The target is the RRM domain of RNA-binding protein 12 from Pongo abelii.

Target sequence: LYVSVHGMPFSAMENDVRDFFHGLRVDAVHLLKDHVGRNNGNGLVKFLSPQDTFEALKRNRMLMIQRYVEVSPATE

Starting antibody Fv, numbered sequentially along each chain: VH: QVQLVQSGAEVKKPGASVKVSCKAFGYTSTFYTIHWVRQAPGQGLEWVGWISMDEGETNYAQKFQGRVTMTRDTSISTAYMELSRLRSDDTAVYYCARTRGLLPALDIWGQGTMVTVSS VL: DIQMTQSPSSVSASVGDRVTIACRASESISIFVNWYQQRPGKAPQLLIYAASTLESGVPSRFSGSGSGTDFTLTINSLQPEDFATYYCQQFNTRRFTFGGGTKLEIK

The predicted pose of the binder on its target:
Amino acid sequence: LYVSVHGMPFSAMENDVRDFFHGLRVDAVHLLKDHVGRNNGNGLVKFLSPQDTFEALKRNRMLMIQRYVEVSPATE
Amino acid sequence: QVQLVQSGAEVKKPGASVKVSCKAFGYTSTFYTIHWVRQAPGQGLEWVGWISMDEGETNYAQKFQGRVTMTRDTSISTAYMELSRLRSDDTAVYYCARTRGLLPALDIWGQGTMVTVSS
Amino acid sequence: DIQMTQSPSSVSASVGDRVTIACRASESISIFVNWYQQRPGKAPQLLIYAASTLESGVPSRFSGSGSGTDFTLTINSLQPEDFATYYCQQFNTRRFTFGGGTKLEIK
């Protein structure tokens, strides 16, 4: 299952996203890009289980350094 | 191995300033935050503020606004906390601590720097 | 700033006891609380992240729970090394605050 992540610092990398979800089993991280190939602060994160996905949603509006990051169910 | 090493103990008179350093080893990224937390003898932990190493953004506890300045030098992976107009009740161990990556959790702590303010 | 009120301020207990330490936030903070252990003469160490997630290497006798304003740390069978001071710390806002601490002493 996937969640959408919004509002990350543009410098955030895959390891930073895995750290944000510390304690949960992340399967994959997809950092979204703008039209010139730069990270745009959005991502999709796949978890190994529905329980991990459920726990991930509780981190909605958790700080990543100085920015409040939104975590929501992924839409297709 | 990630480690934070702080500058040595300081003895200051009231009204003076102190600047404590915190050097990070084992990390090459500047994408982390250094927090400063103090502990007066026999007392609890008191958060002073943080500085982001990549952007240099700061946030200070209300109590310290106007007396604390946090800076950093990314070329030597070092953060600084300067506290001015010292009073005897500023006597404390000052810890630096960092977040694990971007997590707002202080999982790596320096050894602490004793600052003594006495006349 | 958000105030974190810990109780009790100290507790005496014996090896093998179950101890519960409480932390109350002055406003709702979701699950955004951490717990730290500080042994005498040492820097604090992160114990529990985000209310209930145990840090790597932390024994399973430790657990955390709560959300909103009320949080607890539970130690289910005290060991000699658990006699320390415990602090909660909120990270709901950019300006962190610690609770006043709970000193756990051997009876």
């Amino acid at each position: 299952l996937y969640v959408s992540v919004h509002g990350m610092p543009f410098s955030a990398m895959e390891n930073d996203v895995r750290d944000f979800f510390h304690g949960l089993r992340v399967d994959a991280v997809h950092l979204l890009k703008d039209h010139v190939g730069r990270n745009n602060g959005n991502g999709l994160v796949k978890f190994l289980s529905p329980q991990d996905t459920f726990e991930a949603l509780k981190r909605n509006r958790m700080l990543m350094i100085q920015r409040y990051v939104e975590v929501s169910p992924a839409t297709e | 191995q990630v480690q934070l090493v702080q500058s040595g103990a300081e003895v200051k008179k009231p009204g003076a300033s102190v600047k404590v350093s915190c050097k990070a080893f084992g990390y090459t990224s500047t994408f982390y935050t250094i927090h400063w937390v103090r502990q007066a003898p026999g007392q609890g932990l008191e958060w002073v503020g943080w500085i982001s190493m990549d952007e240099g953004e700061t946030n200070y506890a209300q109590k310290f606004q106007g007396r604390v300045t946090m800076t950093r030098d990314t070329s030597i992976s070092t953060a600084y906390m300067e506290l001015s107009r010292l009073r005897s009740d500023d006597t404390a161990v000052y810890y630096c601590a960092r977040t694990r990556g971007l997590l707002p959790a202080l999982d790596i702590w320096g050894q602490g720097t004793m600052v003594t303010v006495s006349s | 700033d958000i105030q974190m009120t810990q109780s009790p301020s100290s507790v005496s207990a014996s090896v093998g006891d179950r101890v519960t330490i409480a932390c109350r936030a002055s406003e709702s903070i979701s699950i955004f609380v951490n717990w730290y252990q500080q042994r005498p003469g040492k820097a604090p160490q992160l114990l529990i992240y985000a209310a209930s997630t145990l840090e790597s290497g932390v024994p399973s006798r430790f657990s955390g729970s709560g959300s909103g304003t009320d949080f607890t740390l539970t130690i289910n069978s005290l060991q000699p090394e658990d006699f320390a001071t415990y602090y909660c710390q909120q990270f709901n806002t950019r300006r962190f605050t610690f609770g006043g601490g709970t000193k756990l002493e051997i009876k």

All structures and effects on binding are computed predictions, and none has been tested by experiment.

## Design 1: VL Ser30

Q: What does VL S30Y do in CDR-L1?

A: It is predicted to bind worse, so the starting design remains the template. The serine only grazes target Lys58, and with tyrosine the complex cannot be modeled reliably. A bulky ring may be hard to accommodate at this edge.

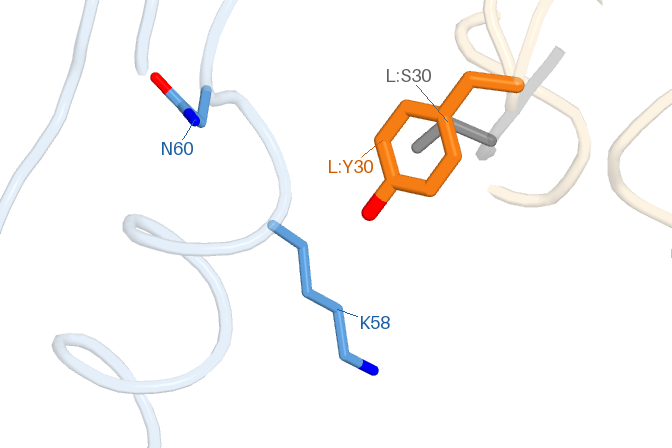
VL S30Y, with the old side chain in gray, the new one in orange, and target Lys58 and Asn60 in blue. These views use one predicted model apiece and draw its polar contacts as dashes; the discussion ignores those that don't recur across predictions.

## Design 2: VH Leu102 and VL Ile31

Q: How does VH L102S + VL I31D fare?

A: The calculation disfavors it. VH Leu102 in CDR-H3 lies against target Asp16, Met64 and Ile65, and VL Ile31 against target Lys58. The polar pair gives no dependable binding mode. Lost hydrophobic contact is a plausible cause, but neither substitution can be blamed alone.

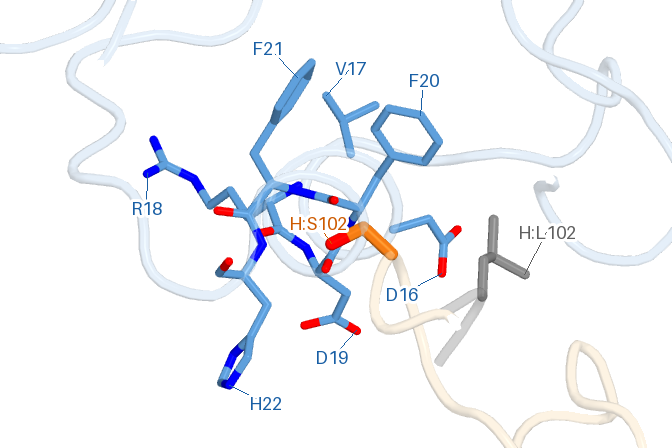
VH L102S laid onto the template's pose, near target residues Asp16 through His22.

## Design 3: VH Arg100

Q: What follows from VH R100L in CDR-H3?

A: It is expected to reduce affinity. The arginine hydrogen-bonds to target His22, which a leucine side chain cannot do. That loss may matter, though the variant's placement is too uncertain to confirm it.

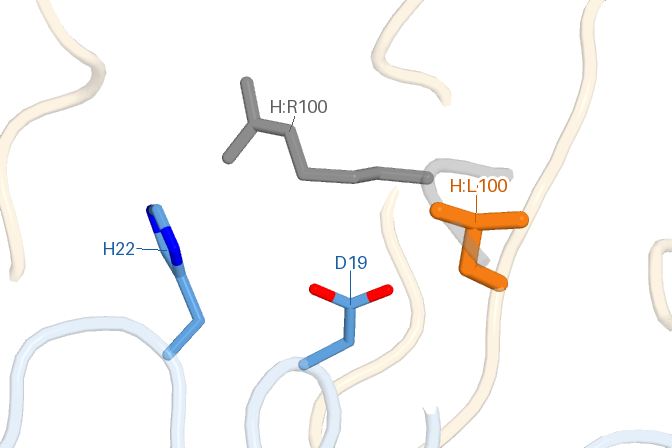
VH R100L laid onto the template's pose, with target Asp19 and His22.

## Design 4: VH Leu103

Q: Further along that loop, what about VH L103W?

A: This design is expected to be a weaker binder. The leucine rests against target His22, whereas tryptophan yields no convincing complex. The much larger indole probably does not fit the same space.

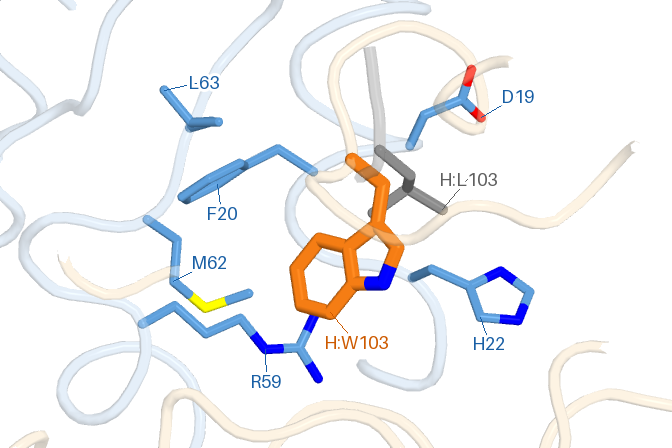
VH L103W among target residues including Phe20, His22 and Met62.

## Design 5: VH Arg100 and VL Arg94

Q: What happens when VH R100L + VL R94I replaces two arginines?

A: Binding is predicted to worsen, with no clear docking arrangement. In the template, VH Arg100 bonds to target His22, while VL Arg94 contacts target Leu63, Gln66 and Tyr68 and hydrogen-bonds to the backbone of that glutamine. VH R100L is already disfavored alone, so the effect of VL R94I remains unknown.

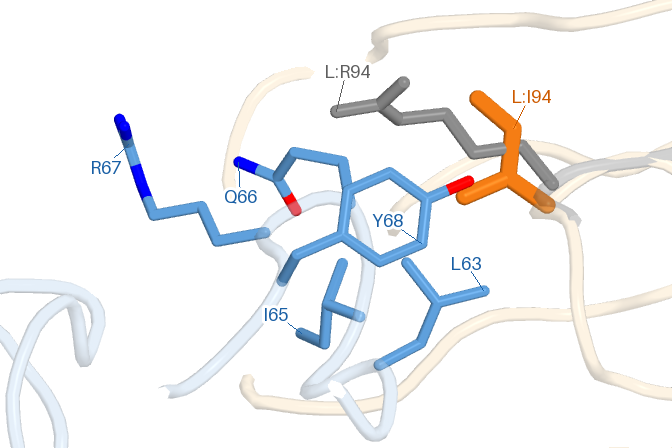
VL R94I laid onto the template's pose, near target Leu63, Gln66 and Tyr68.

## Design 6: VH Pro104

Q: How does CDR-H3 respond to VH P104F?

A: The substitution is disfavored by the calculation. The proline sits against target Met62, and the phenylalanine variant cannot be placed with confidence. Aromatic rings often pair well with methionine, but this position may need proline's compactness or its restraint on the backbone.

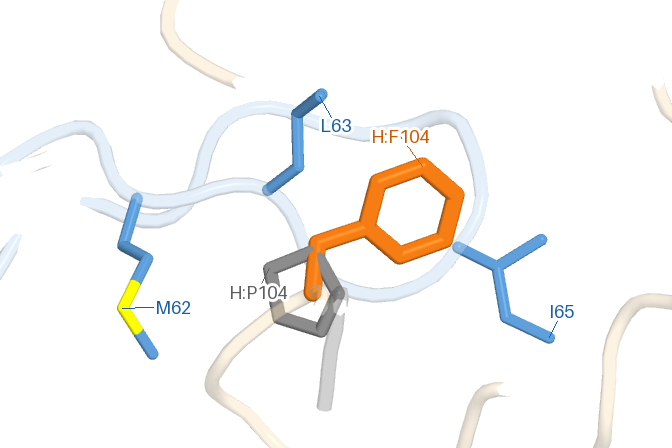
VH P104F laid onto the template's pose, with target Met62, Leu63 and Ile65.

## Design 7: VL Asn92

Q: What does VL N92K do in CDR-L3?

A: Predicted affinity is about unchanged, and the template stays. The asparagine brushes target Tyr68, while the lysine hydrogen-bonds to it through its own main chain. A new hydrogen bond in a model need not bring a net gain.

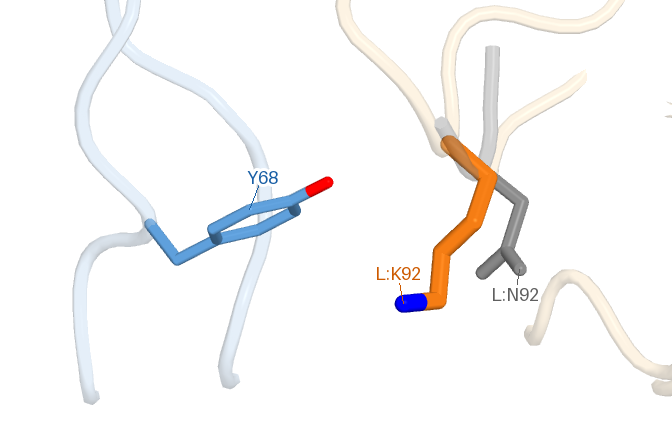
VL N92K beside target Tyr68.

## Design 8: VH Phe31 and Glu57

Q: What comes of shrinking two side chains with VH F31L + E57D?

A: The pair is expected to enhance affinity and becomes the template. VH Phe31 in CDR-H1 contacts target Pro9, Ser11, Ala12, Asp16 and Ile65, whereas leucine only skims Ser11 and Asp16. In CDR-H2, VH Asp57 keeps the glutamate's charge and its contact with target Gln66. These contacts do not explain the gain, and this design cannot separate the two substitutions.

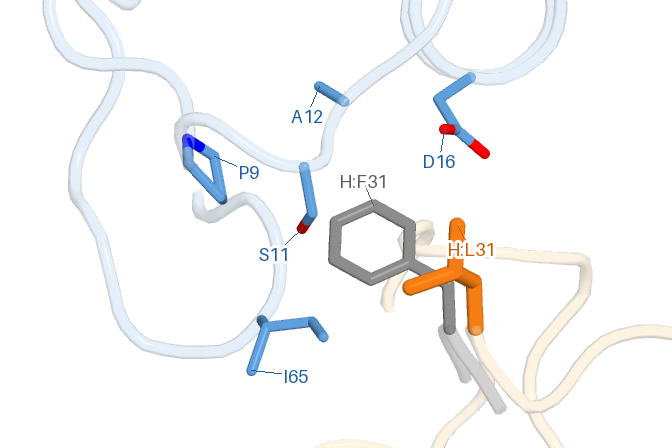
VH F31L with target Pro9, Ser11, Ala12, Asp16 and Ile65.

## Design 9: VL Asn92

Q: On this template, what is the effect of VL N92H?

A: The design is predicted to bind better, and the histidine is carried forward. Light contact with target Leu63 and Tyr68 gives way to a main-chain hydrogen bond to Tyr68, and VH Leu31 gains contact with target Ala12. Lysine makes the same bond without benefit, so the bond alone is an unlikely explanation. Histidine's shape, its mostly neutral charge or the changed template may contribute.

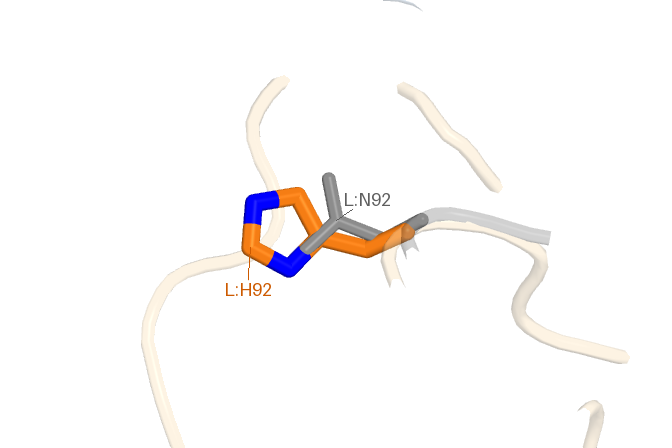
VL N92H, with no target residue close enough to be drawn.

## Design 10: VH Thr33

Q: What does VH T33G mean for CDR-H1?

A: A large drop in affinity is expected. The threonine meets target Ile65, and with glycine no reliable complex emerges. Removing the side chain probably gives up that contact and may also loosen the loop.

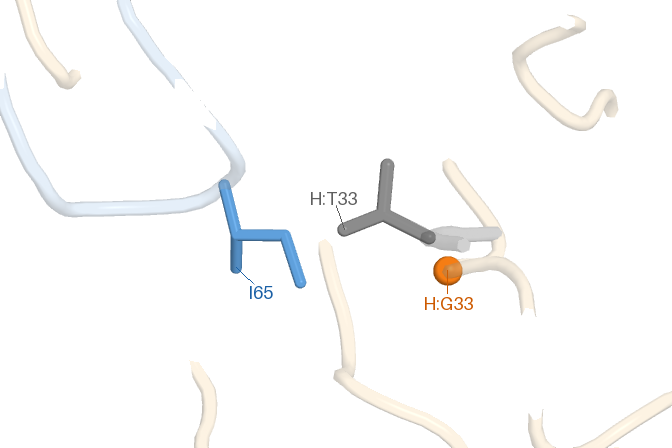
VH T33G laid onto the template's pose, beside target Ile65.

## Design 11: VH Leu103

Q: How does VH L103W fare on the updated template?

A: The calculation strongly disfavors it. The leucine now lies against target Phe20, and tryptophan again leaves the binding mode unresolved. Losses on two templates suggest that space here is limited.

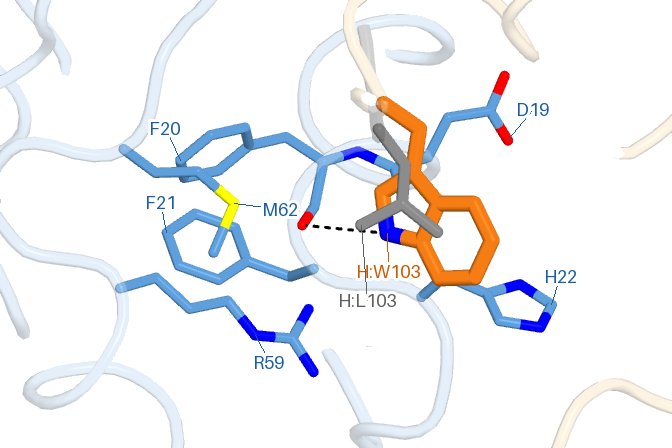
VH L103W among target residues including Phe20, His22 and Met62.

## Design 12: VL Phe32

Q: What does adding a hydroxyl through VL F32Y do?

A: The result is expected to be a much weaker binder. The phenylalanine, in CDR-L1, nestles against target Arg59, Arg61 and Met62, while the tyrosine variant has no trustworthy placement. The hydroxyl may be crowded, or buried without a partner.

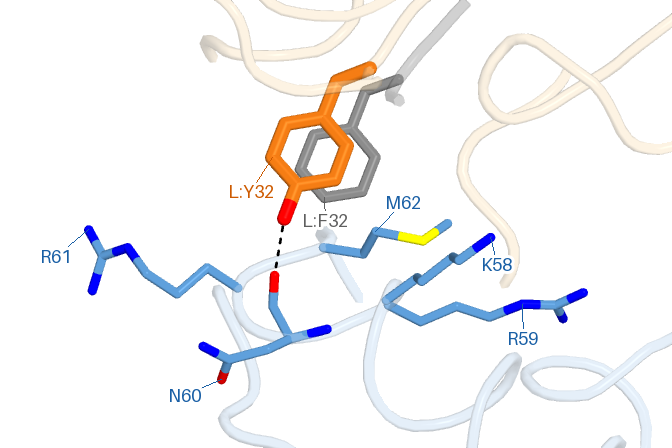
VL F32Y beside target residues Lys58 through Met62.

## Design 13: VH Arg100

Q: What about a small polar side chain, as in VH R100T?

A: It is predicted to bind far worse, and its contacts cannot be assigned reliably. In this template the arginine leans on target His22 without the earlier hydrogen bond. Since leucine and threonine both lose ground, arginine's reach or positive charge may be what counts.

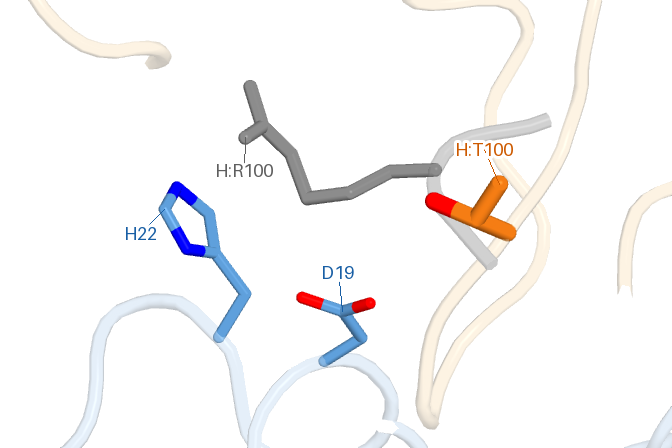
VH R100T laid onto the template's pose, with target Asp19 and His22.

## Design 14: VH Ser52 and Arg100

Q: How does the combination VH S52W + R100S behave?

A: It is expected to reduce affinity sharply. VH Ser52 in CDR-H2 just reaches target Ile65 and VH Arg100 contacts target His22, but the variant has no well-defined complex. Losing the arginine could account for the result, so the tryptophan cannot be judged separately.

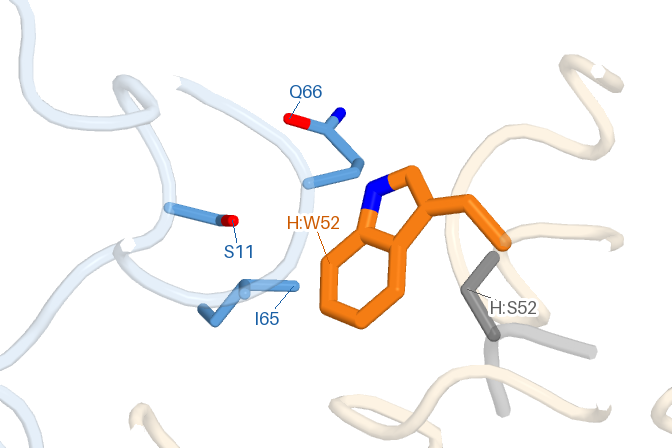
VH S52W with target Ser11, Ile65 and Gln66.

## Design 15: VL Thr53

Q: What does VL T53N do in CDR-L2?

A: It is strongly favored by the calculation and joins the template. The threonine lightly touches target Gly23 and Arg59, and the asparagine only Arg59. Elsewhere, packing is lost between VH Asp57 and target Gln66, and between VL Phe32 and target Arg59. The contacts do not account for so large a gain.

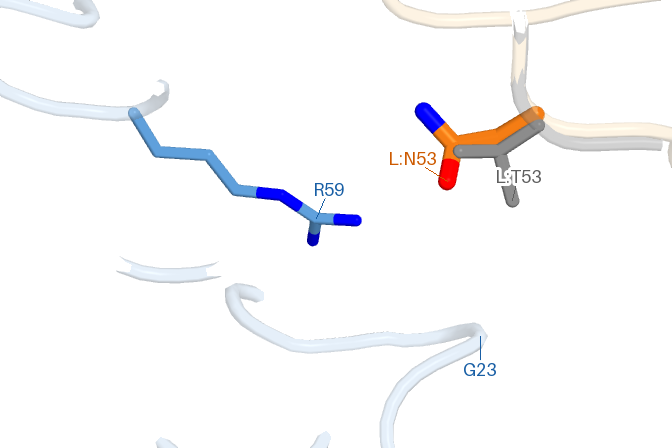
VL T53N with target Gly23 and Arg59.

## Design 16: VH Leu31

Q: What happens when VH L31F restores the starting residue?

A: Predicted binding is far worse, so leucine stays. The leucine contacts target Ala12 and Asp16, and phenylalanine adds Ser11. VL Phe32 regains target Arg59, but VH Leu102 and Leu103 both lose target Phe20. The larger ring may shift the antibody at the expense of hydrophobic contact in CDR-H3. This single substitution shows a computed preference for leucine, at least on this template.

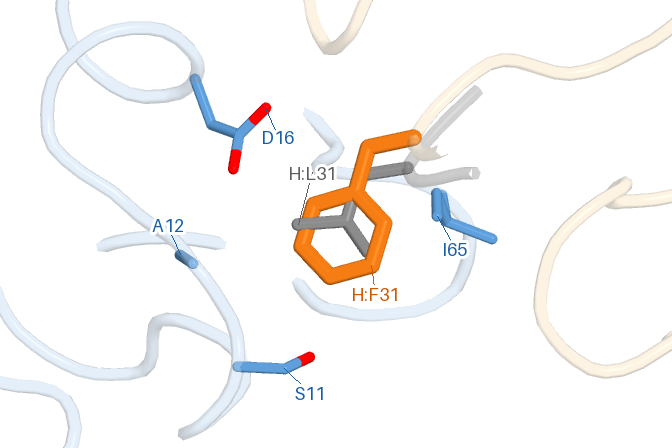
VH L31F with target Ser11, Ala12, Asp16 and Ile65.

## Design 17: VH Ser29

Q: What does a positive charge from VH S29R do in CDR-H1?

A: The calculation is essentially indifferent, and serine is retained. The serine hydrogen-bonds to target Asp16, while arginine forms a salt bridge with it and contacts target Asn15. The cost of desolvating and ordering a long side chain may offset those interactions.

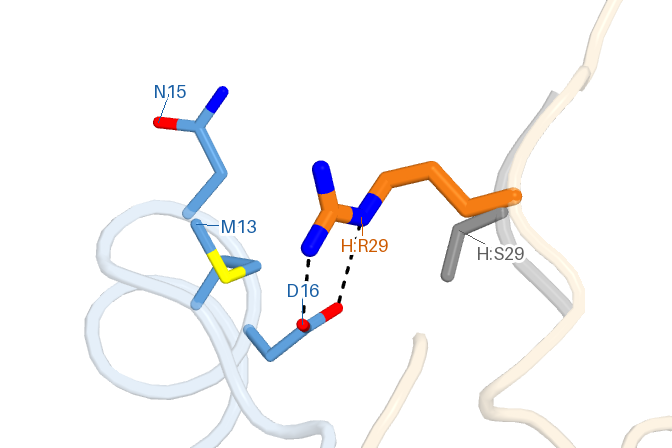
VH S29R with target Met13, Asn15 and Asp16.

## Design 18: VL Phe32

Q: With VL Asn53 in place, how does VL F32Y fare?

A: It is expected to be a far weaker binder, and the template is kept. The phenylalanine now contacts only target Arg61 and Met62, yet tyrosine again gives no credible complex. This site appears to suit an unsubstituted ring on both templates.

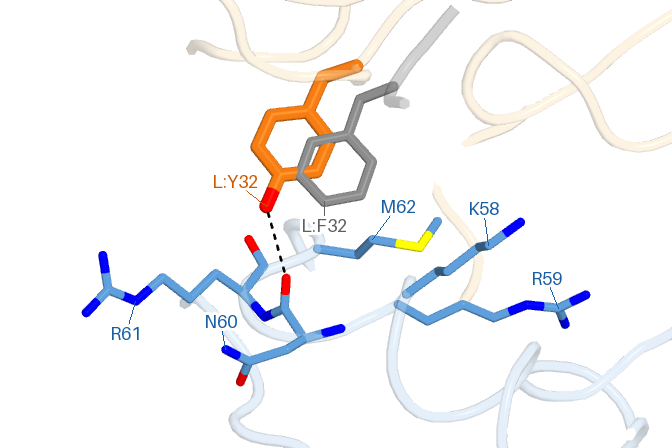
VL F32Y near target residues including Arg59, Arg61 and Met62.

## The best design and what the target wants

The best design comes from Design 15 and carries VH F31L + E57D with VL T53N + N92H. It is predicted to bind far better than the start, and its interface is modeled with confidence.

Final sequence: VH: QVQLVQSGAEVKKPGASVKVSCKAFGYTSTLYTIHWVRQAPGQGLEWVGWISMDEGDTNYAQKFQGRVTMTRDTSISTAYMELSRLRSDDTAVYYCARTRGLLPALDIWGQGTMVTVSS VL: DIQMTQSPSSVSASVGDRVTIACRASESISIFVNWYQQRPGKAPQLLIYAASNLESGVPSRFSGSGSGTDFTLTINSLQPEDFATYYCQQFHTRRFTFGGGTKLEIK

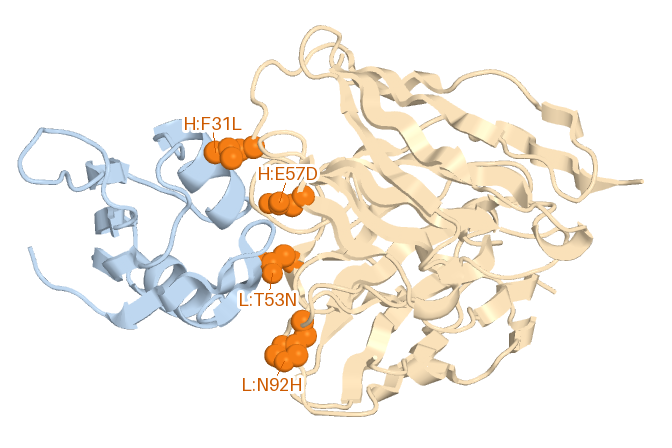
The whole final complex, with the target in pale blue, the binder in pale orange and the side chains that differ from the start as orange spheres.

The predictions favor compact hydrophobic residues in CDR-H3, where VH Leu102, Leu103 and Pro104 together cover target Phe20 and Met62 through Ile65. Around them, VL Phe32 and Phe91 bring aromatic rings to target Met62, VH Thr33 and Trp50 meet target Ile65, and VL Ile31 meets target Lys58. The long, charged VH Arg100 at target His22 is preferred to both single replacements tried.

Polar contacts complete the modeled interface. VH Tyr27, Ser29 and Asp57 hydrogen-bond to target Asp19, Asp16 and Gln66, respectively. VL Tyr49 bonds to the target backbone at His22 and Gly23, and VL Arg94 to that at Gln66. The computed gains come from modest substitutions around this core, favoring leucine at VH 31, histidine at VL 92 and especially asparagine at VL 53.

The predictions argue against large aromatics at VH 103 and 104, phenylalanine at VH 31, tyrosine at VL 30 or 32, and glycine at VH 33. They favor preserving the close fit of the hydrophobic core over simply adding contacts at its edge.